# Minibinder substitutions against a Tumebacillus GRAM domain-containing protein

The target was a GRAM domain-containing protein from Tumebacillus.

Target sequence: MEDVLTSAGEQTLWSGLANRTQNAFRAVSGTLYLTNRKLSFVVHPFDSNVWGQNWSAELHEIKAVDLHPIDLKDLFGGGLRKRLRVEMVDGSVELFVVNHLERVIALLRQQIC

Starting binder sequence: SEEELFRLFLRFFVEEAERRRVDIGDPPIVANVRNLFRNVILQLPIPEGEEEAAREAAREAVEGVEAWLRLRRRAQ

All structures and outcomes here were computed predictions, and none was measured.

## P28L+A67R

P28L+A67R underperformed the starting design, the initial baseline, in silico. In binder helix 2, P28 had only grazed target F76, whereas L28 packed against target F25. In helix 3, the longer R67 rested on target L72, which alanine had hardly reached. The added packing did not explain the decline, and neither substitution was kept.

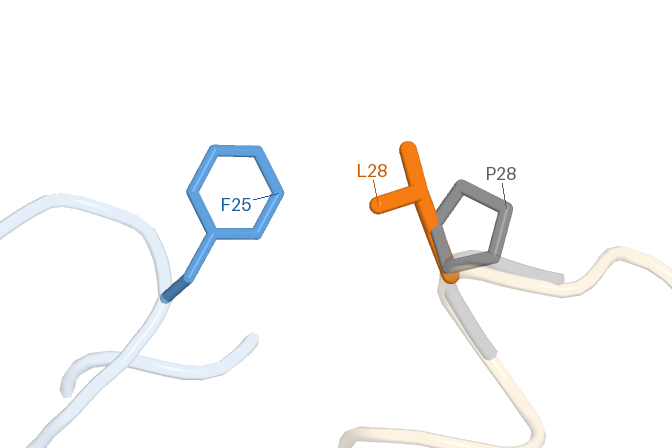
P28L beside target F25, with the old side chain in gray, the new one in orange and the target in blue. Here and below, any dashes link polar atoms that lie close in one sampled model; the text goes by what most predictions agree on, which may be fewer bonds.

## L42Q+L71A

The calculation strongly disfavored L42Q+L71A. In the baseline, L42 in binder helix 2 lay against target L17, A18 and V97, with a backbone hydrogen bond to target N99, while L71 in helix 3 met target L72. The variant could not be placed reliably. A polar amide probably suited the nonpolar strand patch poorly, although shortening L71 may also have mattered.

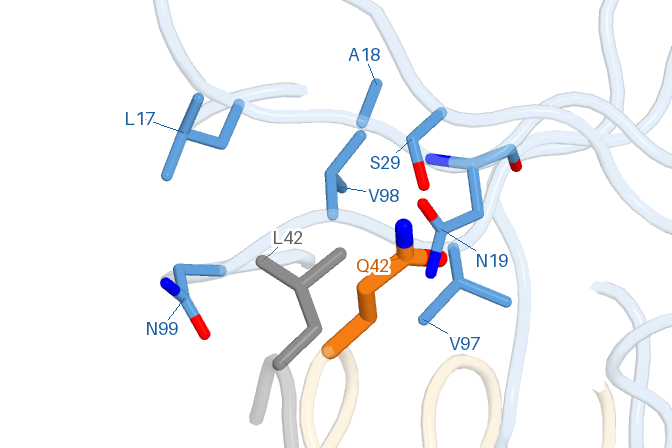
L42Q laid onto the baseline pose, near target L17, A18, V97 and N99.

## Q43G+E60I

With Q43G+E60I, the modelled interface deteriorated sharply. Q43 in binder helix 2 had packed against target R81, V97 and V98 and hydrogen-bonded to the V98 backbone; glycine instead made a backbone hydrogen bond to target N99. In helix 3, E60I traded a salt bridge with target R81 for packing against target L80. The backbone hydrogen bonding to R81 also moved from binder V40 to N39 and L42, suggesting that helix 2 had shifted.

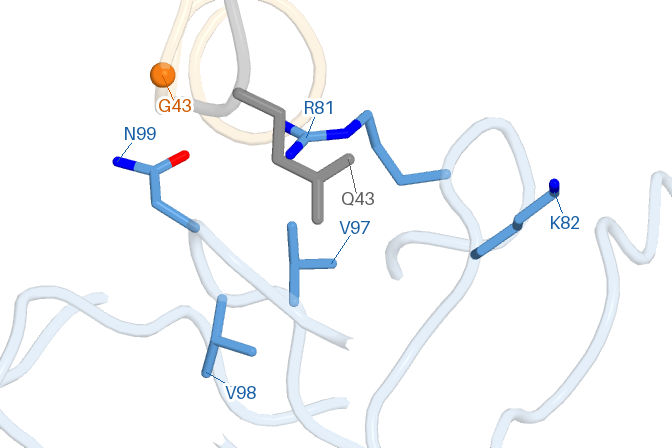
Q43G with target R81, K82, V97, V98 and N99.

## V40D+Q43M

V40D+Q43M was expected to hurt considerably. The backbone of V40, in binder helix 2, had hydrogen-bonded to target R81, which binder Q43 also touched. No dependable pose emerged for the variant. Aspartate may have been costly to bury, and the methionine side chain could not reproduce glutamine's hydrogen bond to target V98.

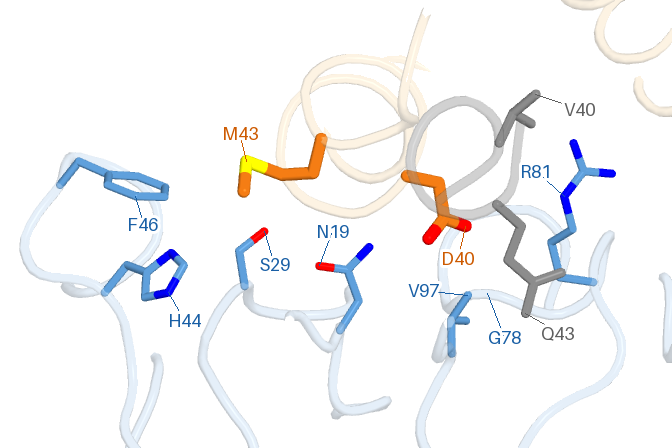
V40D and Q43M overlaid on the baseline pose, near target N19, G78, R81 and V97.

## N32H+E60H

N32H+E60H fell far below the baseline in silico. N32 in binder helix 2 had sat against target F25 and F76, and binder E60 had paired with target R81. With both histidines present, the binding mode was uncertain. The larger ring may have crowded the phenylalanines, or the loss of negative charge near R81 may have been responsible.

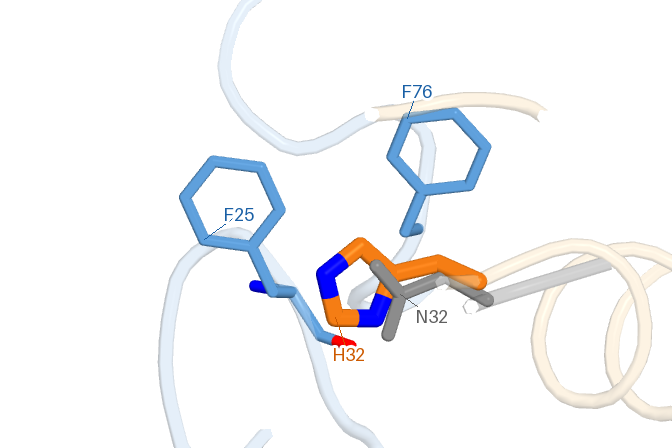
N32H next to target F25 and F76.

## L36F+A67I

L36F+A67I was heavily disfavored by the calculation. L36 in binder helix 2 had packed against target L75 and F76, while binder A67 just brushed target L72. Both replacements were larger and still hydrophobic, yet the model found no convincing placement. Shape may have mattered more here than extra nonpolar surface.

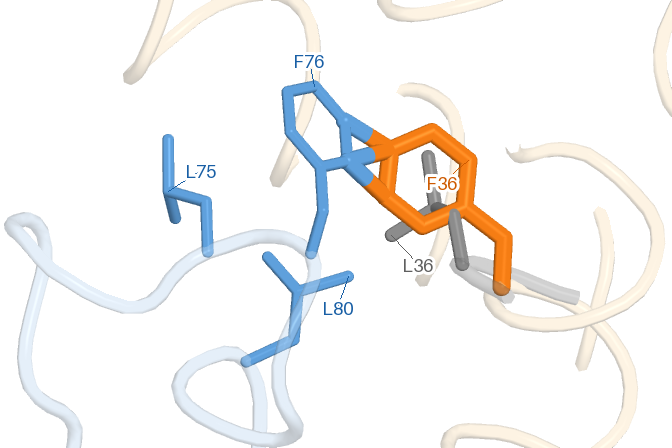
L36F among target L75, F76 and L80.

## N35D+V65I

With N35D+V65I, the modelled interface was much poorer. N35 in binder helix 2 had hydrogen-bonded to the backbone of target F25, but D35 only skimmed target F25, R26, A27 and F76. Position 65 in helix 3 touched target L75 lightly before and after. Aspartate lacks asparagine's donor group, making the lost bond a plausible cause, though it was not isolated.

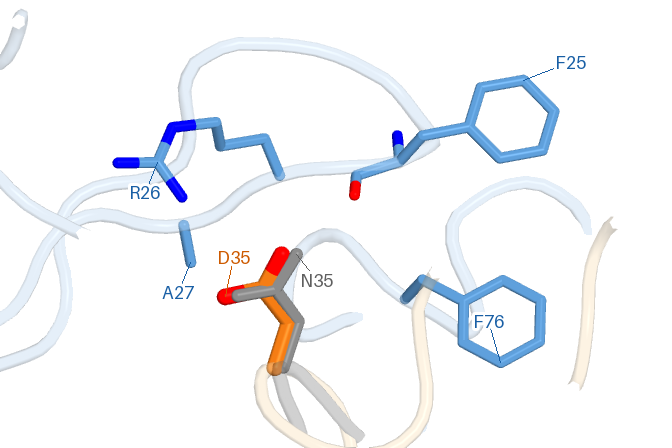
N35D facing target F25, R26, A27 and F76.

## N32L+V40Q

N32L+V40Q underperformed by a wide margin in silico. Without a reliable pose, it was unclear what became of binder N32's packing against target F25 and F76, or binder V40's backbone bond to target R81. Leucine removed polarity beside the aromatic rings, while glutamine added length and polarity near the target loop; either could have disturbed the fit.

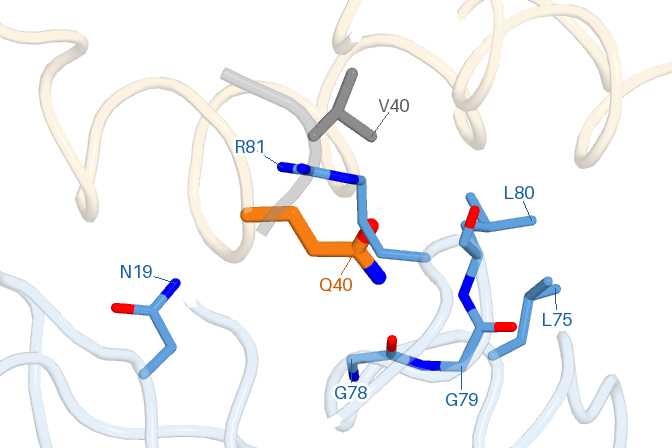
V40Q near target N19, G78, L80 and R81.

## N32L+V40A

N32L+V40A was also strongly disfavored by the calculation. Again, no trustworthy arrangement replaced the baseline contacts with target F25, F76 and R81. Excess bulk at binder position 40 could not account for both this variant and the previous one. The shared N32L may have been harmful, or position 40 may have needed something close to valine.

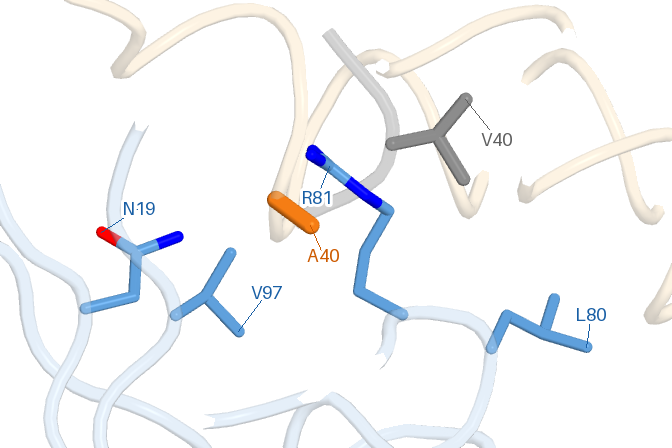
V40A with target N19, L80, R81 and V97.

## I29Y+A67V

I29Y+A67V was expected to hurt substantially. I29 in binder helix 2 had made only glancing contact with target F76, as had binder A67 with target L72. The variant had no well-defined pose. These light contacts explained little, although they evidently did not guarantee that larger side chains would be tolerated.

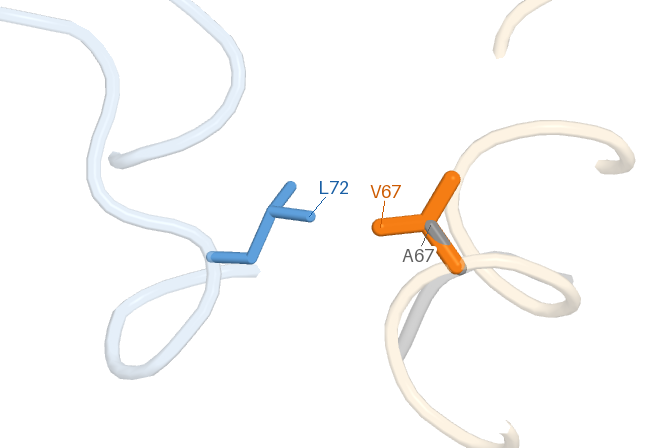
A67V superimposed on the baseline pose, beside target L72.

## N32D+R38N

N32D+R38N caused a large deterioration in the modelled interface. R38 in binder helix 2 had formed a salt bridge with target D47, a hydrogen bond to target S48 and a backbone hydrogen bond to target N19. The variant's placement was unresolved. Asparagine lacked arginine's reach and charge, and binder D32 would have put a charge against target F25 and F76, so both were plausible liabilities.

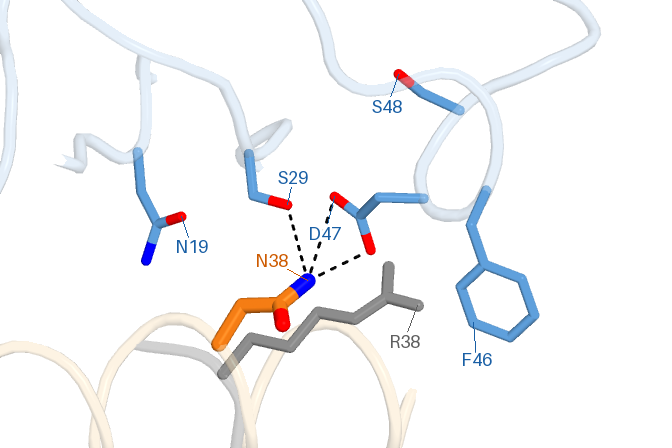
R38N near target N19, D47 and S48.

## P28E+L71Y

In silico, P28E+L71Y greatly underperformed the baseline. Binder E28 stayed at the margin, grazing target F25 as well as F76. Binder Y71 packed against target K73, where leucine had met target L72. Binder N32 also lost its packing against F25, so the cost may have extended beyond the substituted positions.

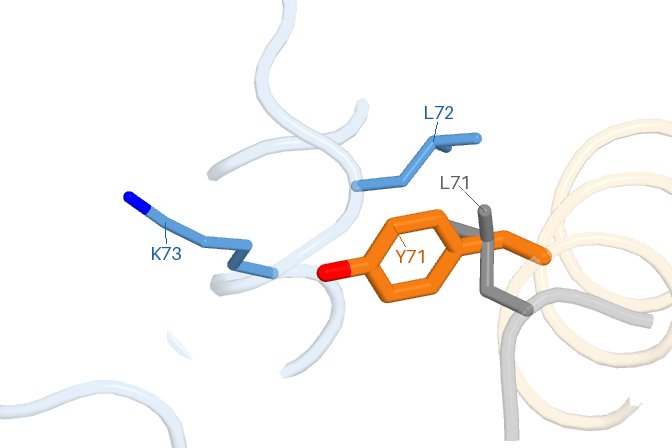
L71Y alongside target L72 and K73.

## L36W+Q43T

L36W+Q43T was expected to hurt severely. The baseline had binder L36 against target L75 and F76, and binder Q43 bonded to the backbone of target V98; the variant had no credible pose. Tryptophan may have been too bulky at position 36, as phenylalanine may have been earlier, and threonine was perhaps too short to reach V98.

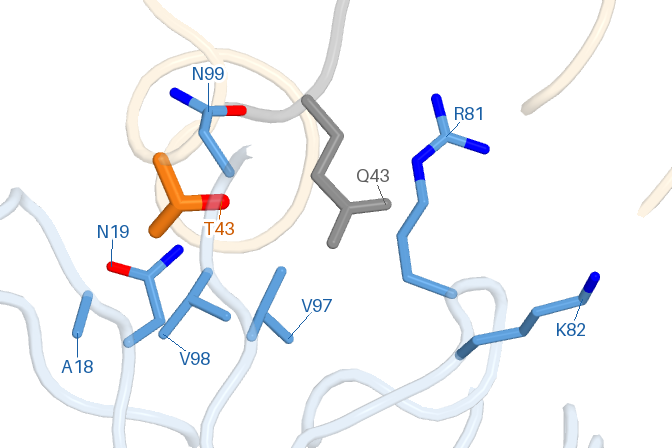
Q43T placed on the baseline pose, near target R81, V97, V98 and N99.

## Q43G+E63P

Q43G+E63P outperformed the starting design in silico and became the baseline. Binder G43 gave up glutamine's packing and its hydrogen bond to target V98, leaving faint contact with target R81 and N99. Position 63 in helix 3 had no persistent target contact as either residue, so the contacts did not explain the gain. Proline tends to disrupt helices and may have altered how helix 3 sat. The contrast with Q43G+E60I suggested that the accompanying substitution mattered, without showing that glycine itself helped.

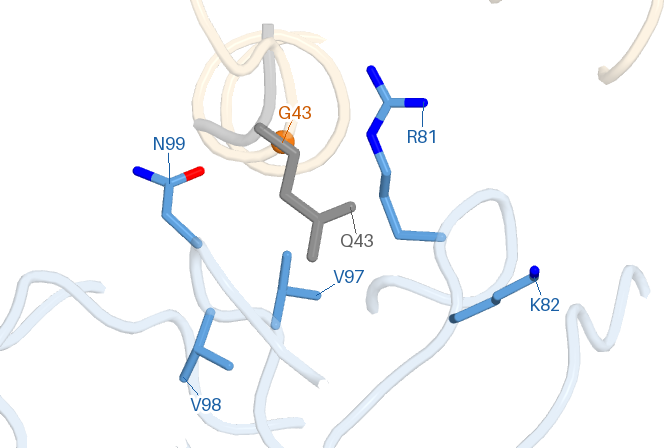
Q43G beside target R81, K82, V97, V98 and N99.

## V40D+A61Q

V40D+A61Q was strongly disfavored by the calculation relative to the new baseline. There, binder V40 packed against target L80 and kept its backbone bond to target R81, while A61 in binder helix 3 lightly touched L80. The variant could not be positioned with confidence. Charged and polar groups probably made poor neighbors for that leucine.

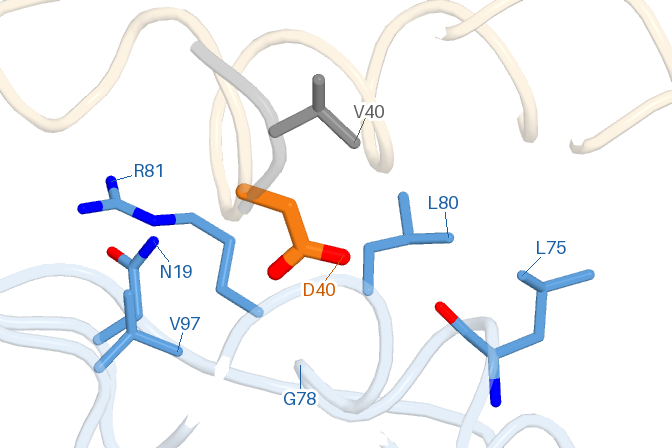
V40D near target L75, G78, L80 and R81.

## V33I+P47G

With V33I+P47G, the modelled interface improved, and both substitutions joined Q43G and E63P in the baseline. Neither position 33 in binder helix 2 nor position 47 in the following loop held a lasting target contact before or after, so any effect was presumably indirect. Isoleucine may have adjusted the binder's internal packing, or glycine may have let the loop relax.

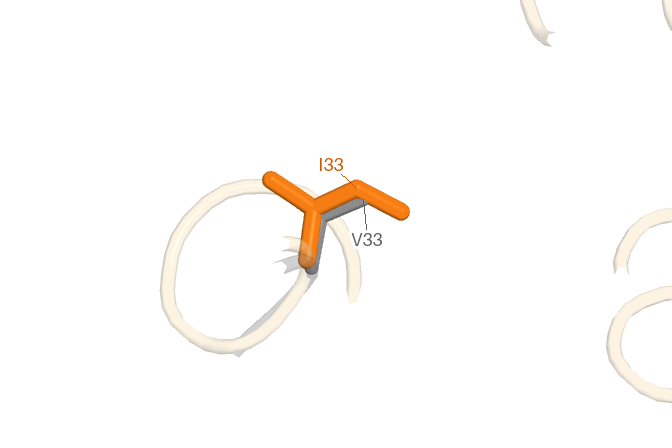
V33I, with no target residue close enough to be drawn.

## P28D+E56Q

P28D+E56Q fell well short of the updated baseline in silico, by a large margin. Binder P28 had skimmed target F25 and F76, whereas D28 packed against F25, and binder L42 gained packing against target V98. Position 56 in binder helix 3 had no regular target contact in either form. A carboxylate against an aromatic ring may have been unfavorable, but the earlier decline with P28L+A67R left open that losing proline itself was costly.

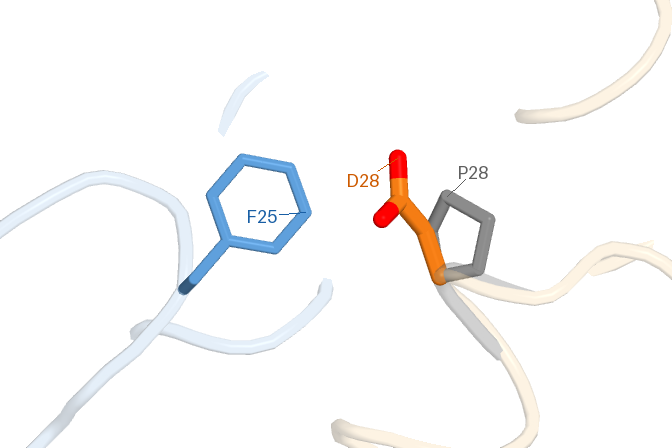
P28D next to target F25.

## I46E+V65I

I46E+V65I was disfavored by the calculation. Binder I65 packed against target L75 and F76, where valine had only brushed L75, while binder loop position 46 made no sustained target contact before or after. The extra packing did not account for the decline. Replacing a hydrophobic residue with glutamate may have unsettled the binder's own loop.

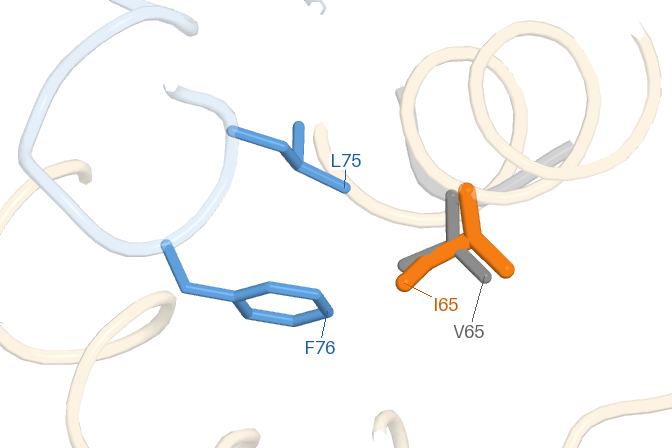
V65I with target L75 and F76.

## P28D+V65I

P28D+V65I underperformed the baseline in silico. Light contacts again became closer ones, with binder D28 against target F25 and binder I65 against target L75 and F76; binder L36 also gained packing against target L80. These gains did not explain the result. Each substitution had already appeared in a disfavored pair, but neither was tested alone.

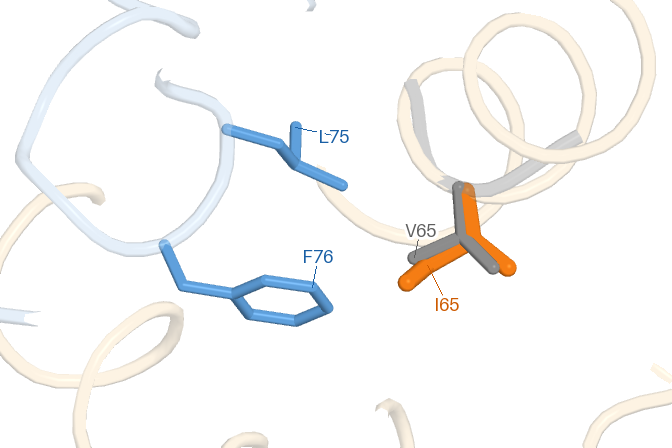
V65I facing target L75 and F76.

## Final design: V33I+Q43G+P47G+E63P

The best design carried V33I+Q43G+P47G+E63P. It far outperformed the starting design in silico, and its interface was predicted with confidence.

Final binder sequence: SEEELFRLFLRFFVEEAERRRVDIGDPPIVANIRNLFRNVILGLPIGEGEEEAAREAAREAVPGVEAWLRLRRRAQ

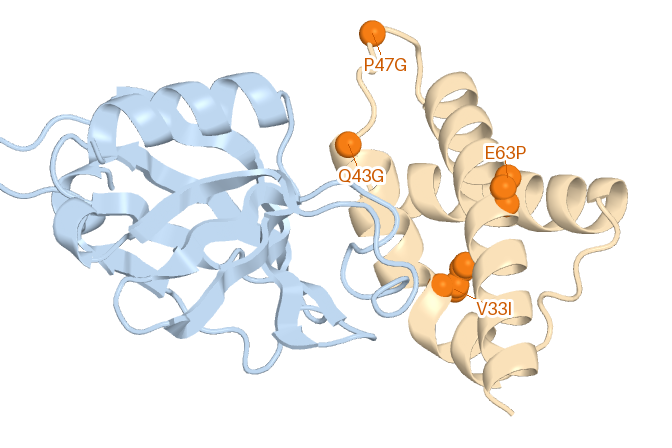
The final complex, with the target in pale blue, the binder in pale orange and the side chains that differ from the start as orange spheres.

## What the predictions favored

The predictions favored an interface carried mainly by binder helix 2, with hydrophobic side chains on two target patches. On the target loop, binder I29 packed against F76, while binder L36 and, from helix 3, W68 covered L75 and F76. On the target strands, binder L42 lay against L17, A18, N19 and V97.

Polar binder residues completed the face. N32 packed against target F25 and F76, and N35 hydrogen-bonded to the F25 backbone. Binder N39 bonded to target N19 and the F76 backbone, so small neutral amides appeared well suited to these three positions. Binder R38 reached target S48 with its long side chain and N19 with its backbone, and binder V40 held a backbone bond to target R81.

The calculation disfavored variants with aromatic residues at binder position 36, glutamine at 42, aspartate at 35 or asparagine at 38, and every tested replacement of binder P28, N32, V40, E60, V65, A67 or L71. All substitutions came in pairs, so these cautions were inferences about individual positions. Added packing at the margins was no guide to improvement. Both favored variants left the central binder residues intact, and their new residues made little or no contact with the target.